Biochemist: The target is the UPF0201 protein DRO33_05315 from an unclassified Candidatus Bathyarchaeota organism, or possibly one domain of it: MGRARKGGALREVEDLVATPVNPTEDPDKVRRAVENVLFGAEYELRSAGVGQVLVARARGLDALSKLRALIRMERISDAFRAALMSGVEGDRIVFYLNKQAAYVRHLSLSEPSGESPLGPIRFEVRCDDPKALIDWLAPRTV

The starting design is a 70-residue minibinder: SRIERLMREFLRLLREYNRERAREGGGSERMRRKKELIREIFRLSAKYIFGEEDERILDEIERLIRELRR

A model of the two together, with the target as the first chain:
Amino acid sequence: MGRARKGGALREVEDLVATPVNPTEDPDKVRRAVENVLFGAEYELRSAGVGQVLVARARGLDALSKLRALIRMERISDAFRAALMSGVEGDRIVFYLNKQAAYVRHLSLSEPSGESPLGPIRFEVRCDDPKALIDWLAPRTV
Amino acid sequence: SRIERLMREFLRLLREYNRERAREGGGSERMRRKKELIREIFRLSAKYIFGEEDERILDEIERLIRELRR
Repeated sequence: MGRARKGGALREVEDLVATPVNPTEDPDKVRRAVENVLFGAEYELRSAGVGQVLVARARGLDALSKLRALIRMERISDAFRAALMSGVEGDRIVFYLNKQAAYVRHLSLSEPSGESPLGPIRFEVRCDDPKALIDWLAPRTV
Repeated sequence: SRIERLMREFLRLLREYNRERAREGGGSERMRRKKELIREIFRLSAKYIFGEEDERILDEIERLIRELRR
């Protein structure tokens, strides 16, 4: 059962996740970092210039369940909510996670250019009602 | 593991740095030094985790974390 009614029309949530795999990096380890924050995705490794990009696609709120659990466990819902709200672009939410933190099952939000310019995991989440999705993913703590 | 312990401590310090930056604006020499340490710790952790797991990299990360904690 999706959360479409709770957050409005969230029945068609689509997740596009991309992260670079630099020439010195092990693609299997980069994939594990993404798997820690994205459930049930299909993965593709694409050539991109001198390196590669790992692309992951998933659907539905269940794909974001690991991310939601980590936000709750680390008690960073307010900070994460603020980043998600600032990343809204029409019917999409764009945000970035640090790859090293994800690998060790922790969350650290990255800027688009990043603390590691070679490295953030870019999430693009498309849905009918981004605010409702944000409310579900990173609820206010008051 | 040693890298998981170091990353956990580093991420705690990073959150503290971000709170300080929000209050102060981040322009002081102390804050600029912290930013440099954070960048280097991120770089070395990526090198260790996603590349070769060289223990000397962990020694350097630990040294940088100690400086960041000050």

How does it sit on the target?

Structural biologist: Every structure and outcome here is computed rather than measured. On the binder's first helix, E4, M7 and L11 lie across target Q100, A101, V104 and H106, while R15 pairs with target E74. On its second helix, F42, S45, A46 and I49 gather around target Q100, and F50 nestles among target residues including V30, A33 and Y103. Binder E53, in a loop, forms a salt bridge with target K29.

Biochemist: With that as the baseline, what does the binder substitution E24Y do?

Structural biologist: It is predicted to be harmless, with no real gain. Neither glutamate nor tyrosine makes a lasting target contact from this spot on the first helix, and the baseline keeps E24.

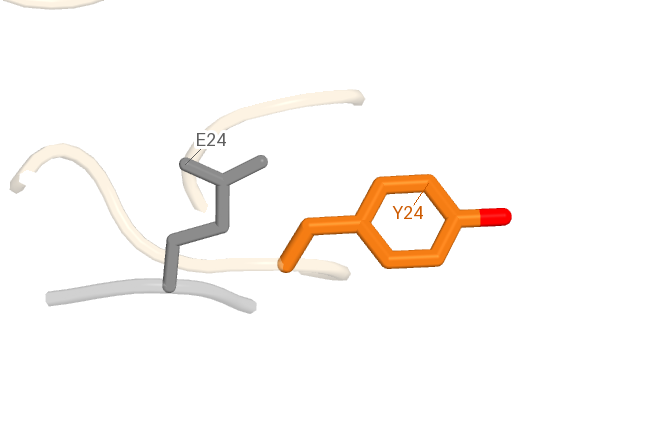
E24Y has no target residue near enough to draw; close-ups show the old side chain in gray, the new one in orange and target residues in blue. Only one of the repeated predictions is pictured each time, with dashes for its possible hydrogen bonds; a bond that most other predictions lack is treated as absent in the text.

Biochemist: What about I49L, on the second helix?

Structural biologist: Predicted affinity decreases. Leucine still rests against target Q100 and Y103, but the hydrogen bond from its backbone to target K29 is lost, as is the one between binder S45 and target Q100. Isoleucine branches closer to the backbone, a shape that may seat this part of the helix better. I49 stays.

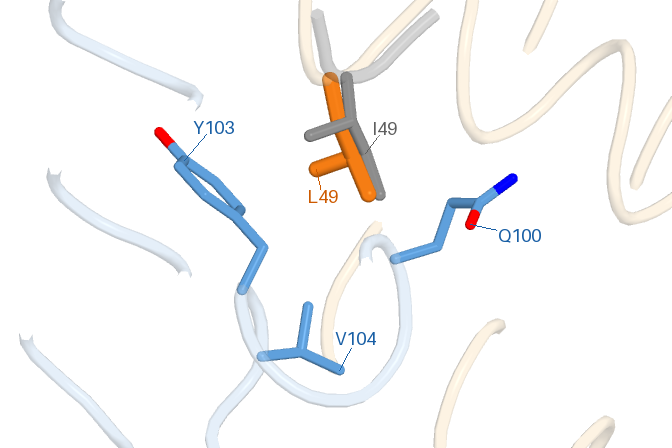
I49L is shown with target Q100, Y103 and V104.

Biochemist: How does R15E + F42Y fare?

Structural biologist: The pair is predicted to be very harmful. In the baseline, binder R15 forms a salt bridge with target E74, and binder F42 lies against target N98 and E115. The variant cannot be placed reliably, so there are no new contacts to interpret. The charge reversal might repel E74, but this round cannot separate the substitutions, and neither is kept.

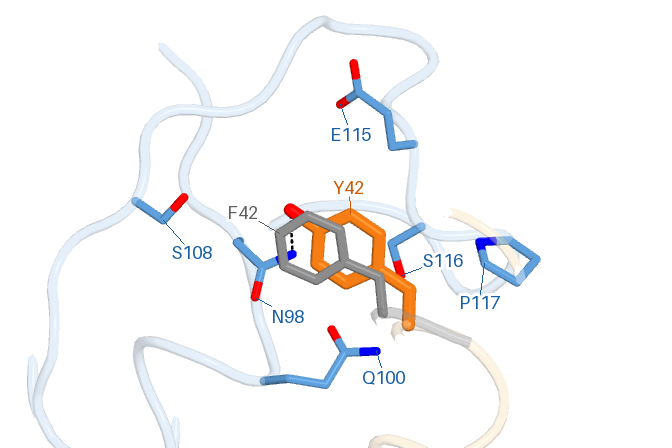
The F42Y part of the pair is shown with target N98, Q100, S108 and E115.

Biochemist: And E4R, near the start of the first helix?

Structural biologist: That is predicted to be harmful. Both side chains touch target V104, but arginine brings a positive charge near target R105. Repulsion is a plausible cause, and E4 remains.

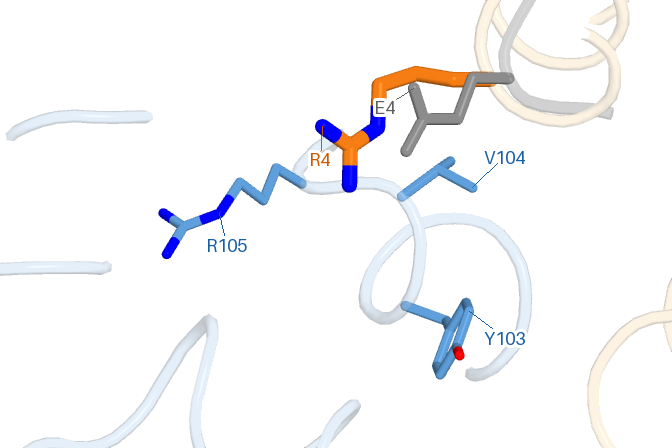
E4R appears beside target Y103, V104 and R105.

Biochemist: What happens with S45A, on the second helix?

Structural biologist: Predicted affinity increases. Alanine gives up serine's hydrogen bond to target Q100 while staying in contact with that residue. Alanine favors a helix and has no hydroxyl to strip of water, which may outweigh the lost bond. S45A joins the baseline.

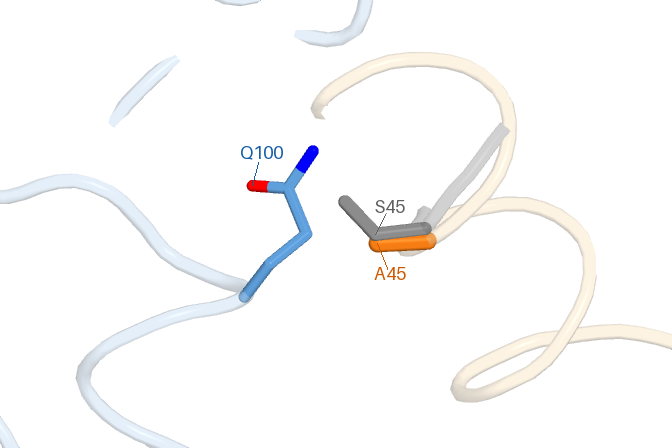
S45A is shown next to target Q100.

Biochemist: What about L14K, on the first helix?

Structural biologist: It is predicted to be helpful. Leucine only grazes target S108 and E115, whereas lysine hydrogen-bonds to S108 and the backbone of target L109 and forms a salt bridge with E115. A long, positive side chain seems well matched to this polar, acidic loop. Elsewhere, binder R21 gains a salt bridge with target E111, while binder R15 loses its link to target E74. L14K is carried forward.

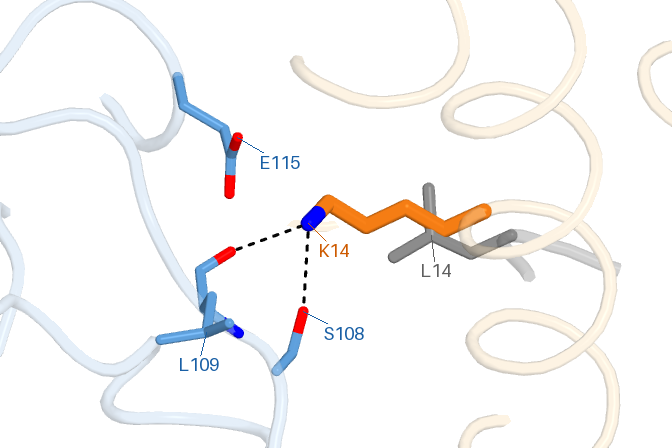
L14K is shown with target S108, L109 and E115.

Biochemist: How does A46I do, on the second helix?

Structural biologist: Predicted affinity decreases sharply. In the baseline, alanine fits against target Q100 and L118, and with isoleucine no dependable binding arrangement emerges. The space may be too tight for a branched side chain, though there are no new contacts to confirm that. A46 stays.

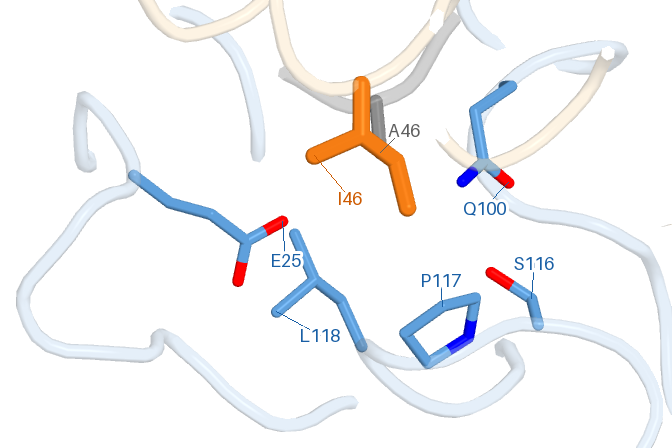
A46I appears among target E25, Q100, S116, P117 and L118.

Biochemist: And F42Y on its own?

Structural biologist: It is predicted to be harmful. Tyrosine preserves phenylalanine's contacts with target N98, E115 and S116 and the backbone hydrogen bond to target Q100, and it adds a hydrogen bond to target S108. The contacts alone do not explain the decline. The baseline is unchanged.

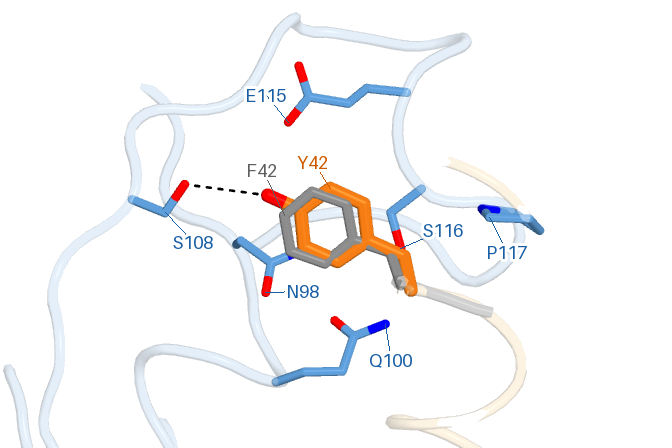
F42Y is shown with target N98, Q100, S108, E115 and S116.

Biochemist: What comes of E36R + F42N, both on the second helix?

Structural biologist: Together they are predicted to be helpful. Binder position 36 has no persistent target contact before or after. At 42, asparagine keeps the backbone hydrogen bond to target Q100 and the contact with target S116, and adds hydrogen bonds to target N98, Q100 and the E115 backbone. Binder M7 also gains contact with target A101, while binder A46 loses touch with Q100. A compact amide may suit this polar site better than a ring, but E36R could contribute through overall charge or helix stability. Both enter the baseline, with neither given sole credit.

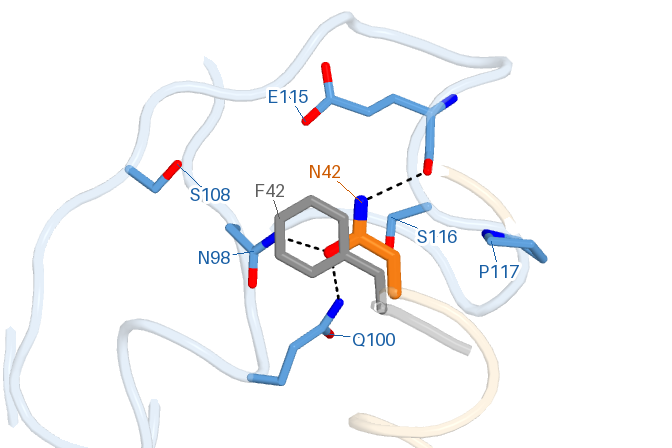
The F42N part of the pair is shown with target N98, Q100, E115 and S116.

Biochemist: What does E4K + A46T do?

Structural biologist: Predicted affinity decreases greatly. Lysine touches target V104 just as glutamate does, and threonine keeps alanine's contact with target L118 while adding a hydrogen bond to target Q100. Nothing there accounts for the drop. Earlier rounds cast suspicion on both a positive charge at 4 and branching at 46, but either or both could be responsible. Neither is kept.

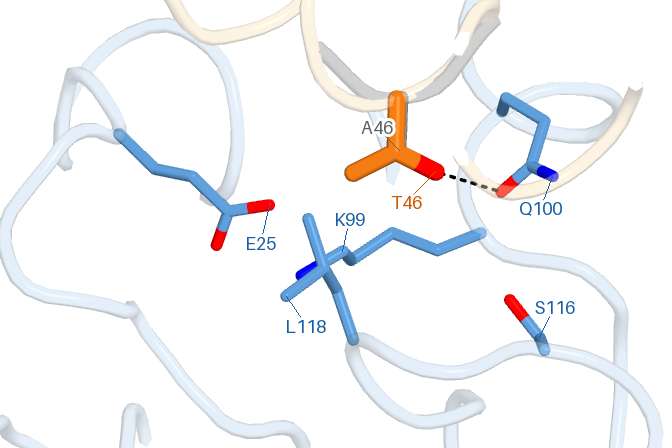
The A46T part of the pair appears with target E25, K99, Q100, S116 and L118.

Biochemist: How about L11Y, on the first helix?

Structural biologist: It is predicted to be very harmful. Like leucine, tyrosine lies against target A101, H106 and S108, and it adds hydrogen bonds to target N98 and the A101 backbone. However, binder M7 loses contact with target Q100 and A101, and binder K14 loses its bond to the target L109 backbone. The larger ring may make room for itself at its neighbors' expense. L11 stays.

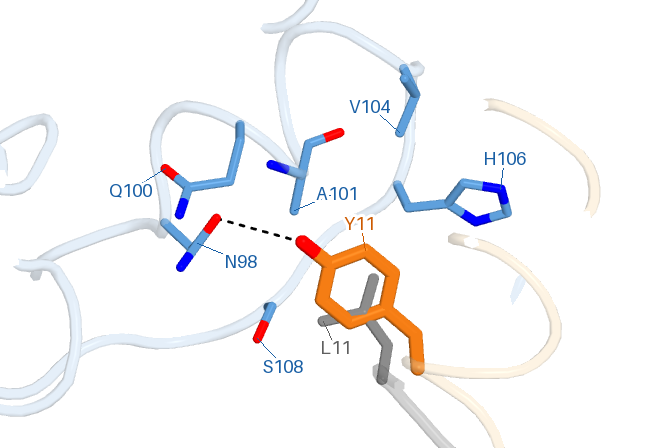
L11Y is shown with target N98, A101, H106 and S108.

Biochemist: And R39H, on the second helix?

Structural biologist: Predicted affinity decreases. Arginine leans on target P117 and hydrogen-bonds to the backbone of target G114. Histidine keeps only the proline contact, probably because it lacks the reach, so the baseline retains R39.

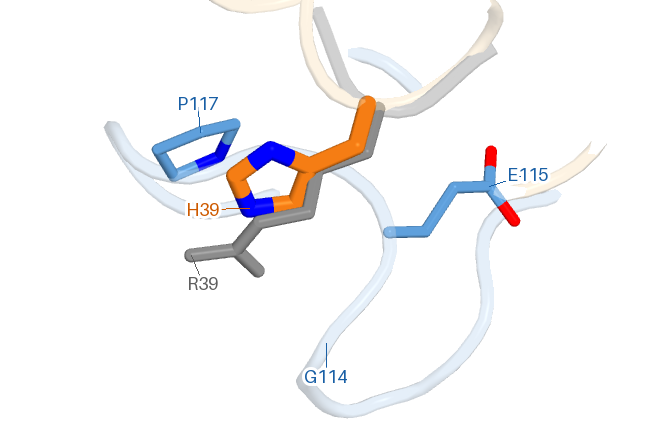
R39H appears beside target G114, E115 and P117.

Biochemist: What happens with F50N, farther along that helix?

Structural biologist: The substitution is predicted to be severely harmful. Phenylalanine contacts target E25, K29, V30, A33, K99, Q100 and Y103, and its backbone bonds to that of target D26. Asparagine manages only the E25 contact and a hydrogen bond to the D26 backbone. Binder N42 also loses its bonds to Q100, and binder R39 parts from target P117. The first helix picks up contacts with target I76, V104 and H106, suggesting that the binder shifts once the ring no longer fills its pocket. F50 stays.

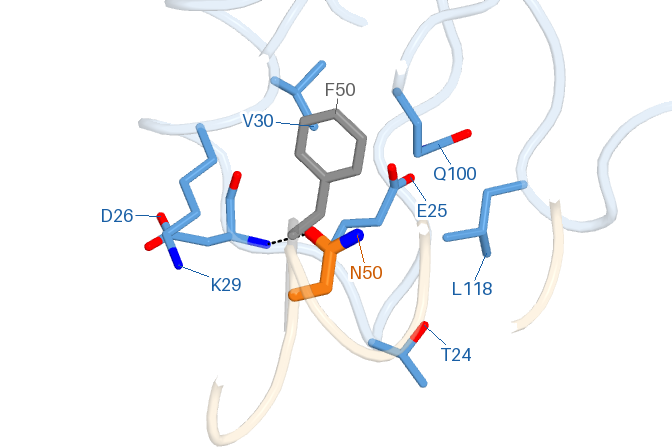
F50N is shown with target E25, D26, K29, V30 and Q100.

Biochemist: What about R21K, on the first helix?

Structural biologist: Predicted affinity is essentially unchanged. Arginine forms a salt bridge with target E111, which lysine only brushes, so that bridge appears to contribute little. The baseline keeps R21.

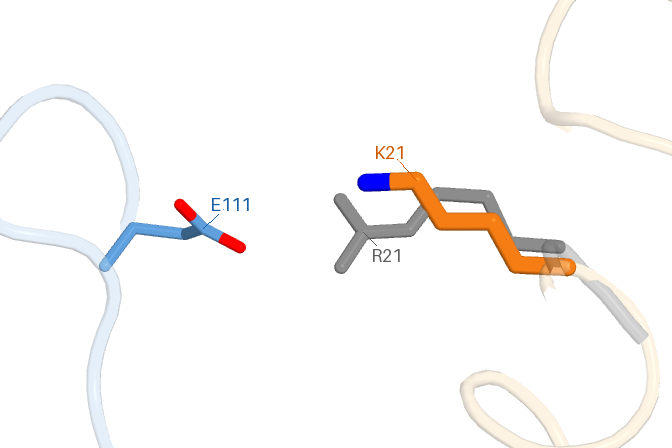
R21K is shown next to target E111.

Biochemist: How does N42E fare?

Structural biologist: Predicted affinity decreases steeply. Glutamate keeps the hydrogen bonds to target N98 and Q100, but loses asparagine's bond to the target E115 backbone and its contact with target S116. It also places a negative charge near E115, a likely source of repulsion. Binder M7, K14 and R39 lose contacts as well, and gains at binder R15 and A46 apparently do not compensate. N42 stays.

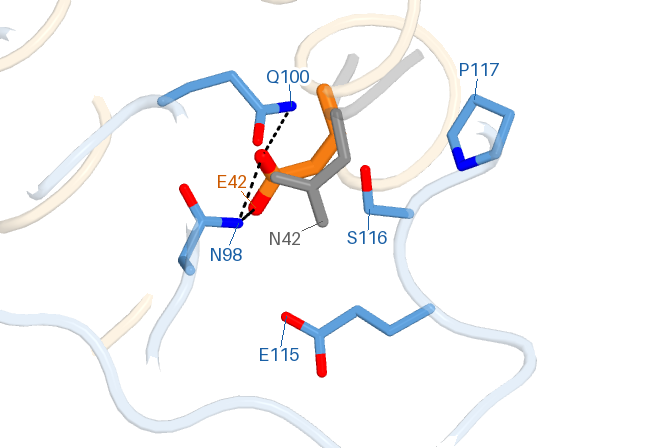
N42E appears with target N98, Q100, E115 and S116.

Biochemist: And N42S?

Structural biologist: It is predicted to be very harmful. Of asparagine's contacts, serine retains only the hydrogen bond from its own backbone to target Q100. Binder A46 regains contact with Q100, while binder R39 comes away from target P117. Serine is polar but seems too short to span the site, and it is not kept.

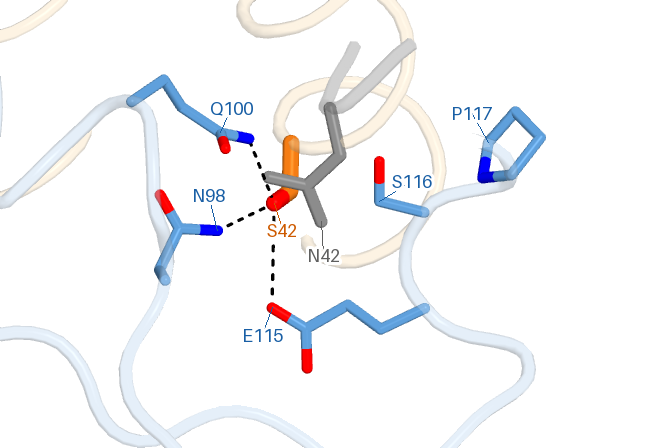
N42S is shown with target N98, Q100, E115 and S116.

Biochemist: Which design comes out best overall?

Structural biologist: The one carrying L14K + E36R + F42N + S45A. Its predicted affinity is far higher than that of the starting design, and its interface is modelled with confidence. Its sequence is: SRIERLMREFLRLKREYNRERAREGGGSERMRRKKRLIREINRLAAKYIFGEEDERILDEIERLIRELRR

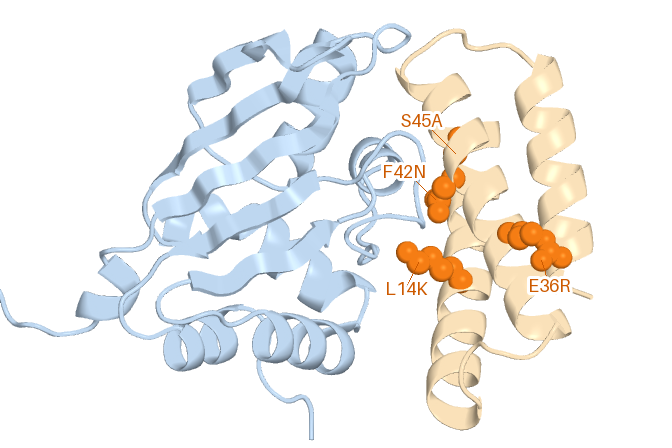
The whole final complex is shown with the target in pale blue, the binder in pale orange and the side chains that differ from the start as orange spheres.

Biochemist: So what does this target want from a binder?

Structural biologist: The predictions favor closely fitted nonpolar side chains against the target's helices. That means phenylalanine at binder position 50, isoleucine at 49 and leucine at 11, with small alanines at 45 and 46 beside target Q100 and L118. Binder M7 belongs to this surface too, although no round varies it.

Along the target loop from S108 to P117, they favor polar side chains of suitable reach. Lysine at binder position 14 meets target E115, and arginine at 39 reaches the target G114 backbone. Asparagine at 42, which arrives together with E36R, links target N98, Q100 and E115. Binder positions 21 and 24 tolerate the substitutions tried.

The predictions disfavor extra bulk at binder positions 11 and 46, a small polar residue at 50, arginine at 4, and glutamate, serine or tyrosine at 42. They also warn against judging a substitution by added hydrogen bonds alone, since several variants gain one and still lose predicted affinity.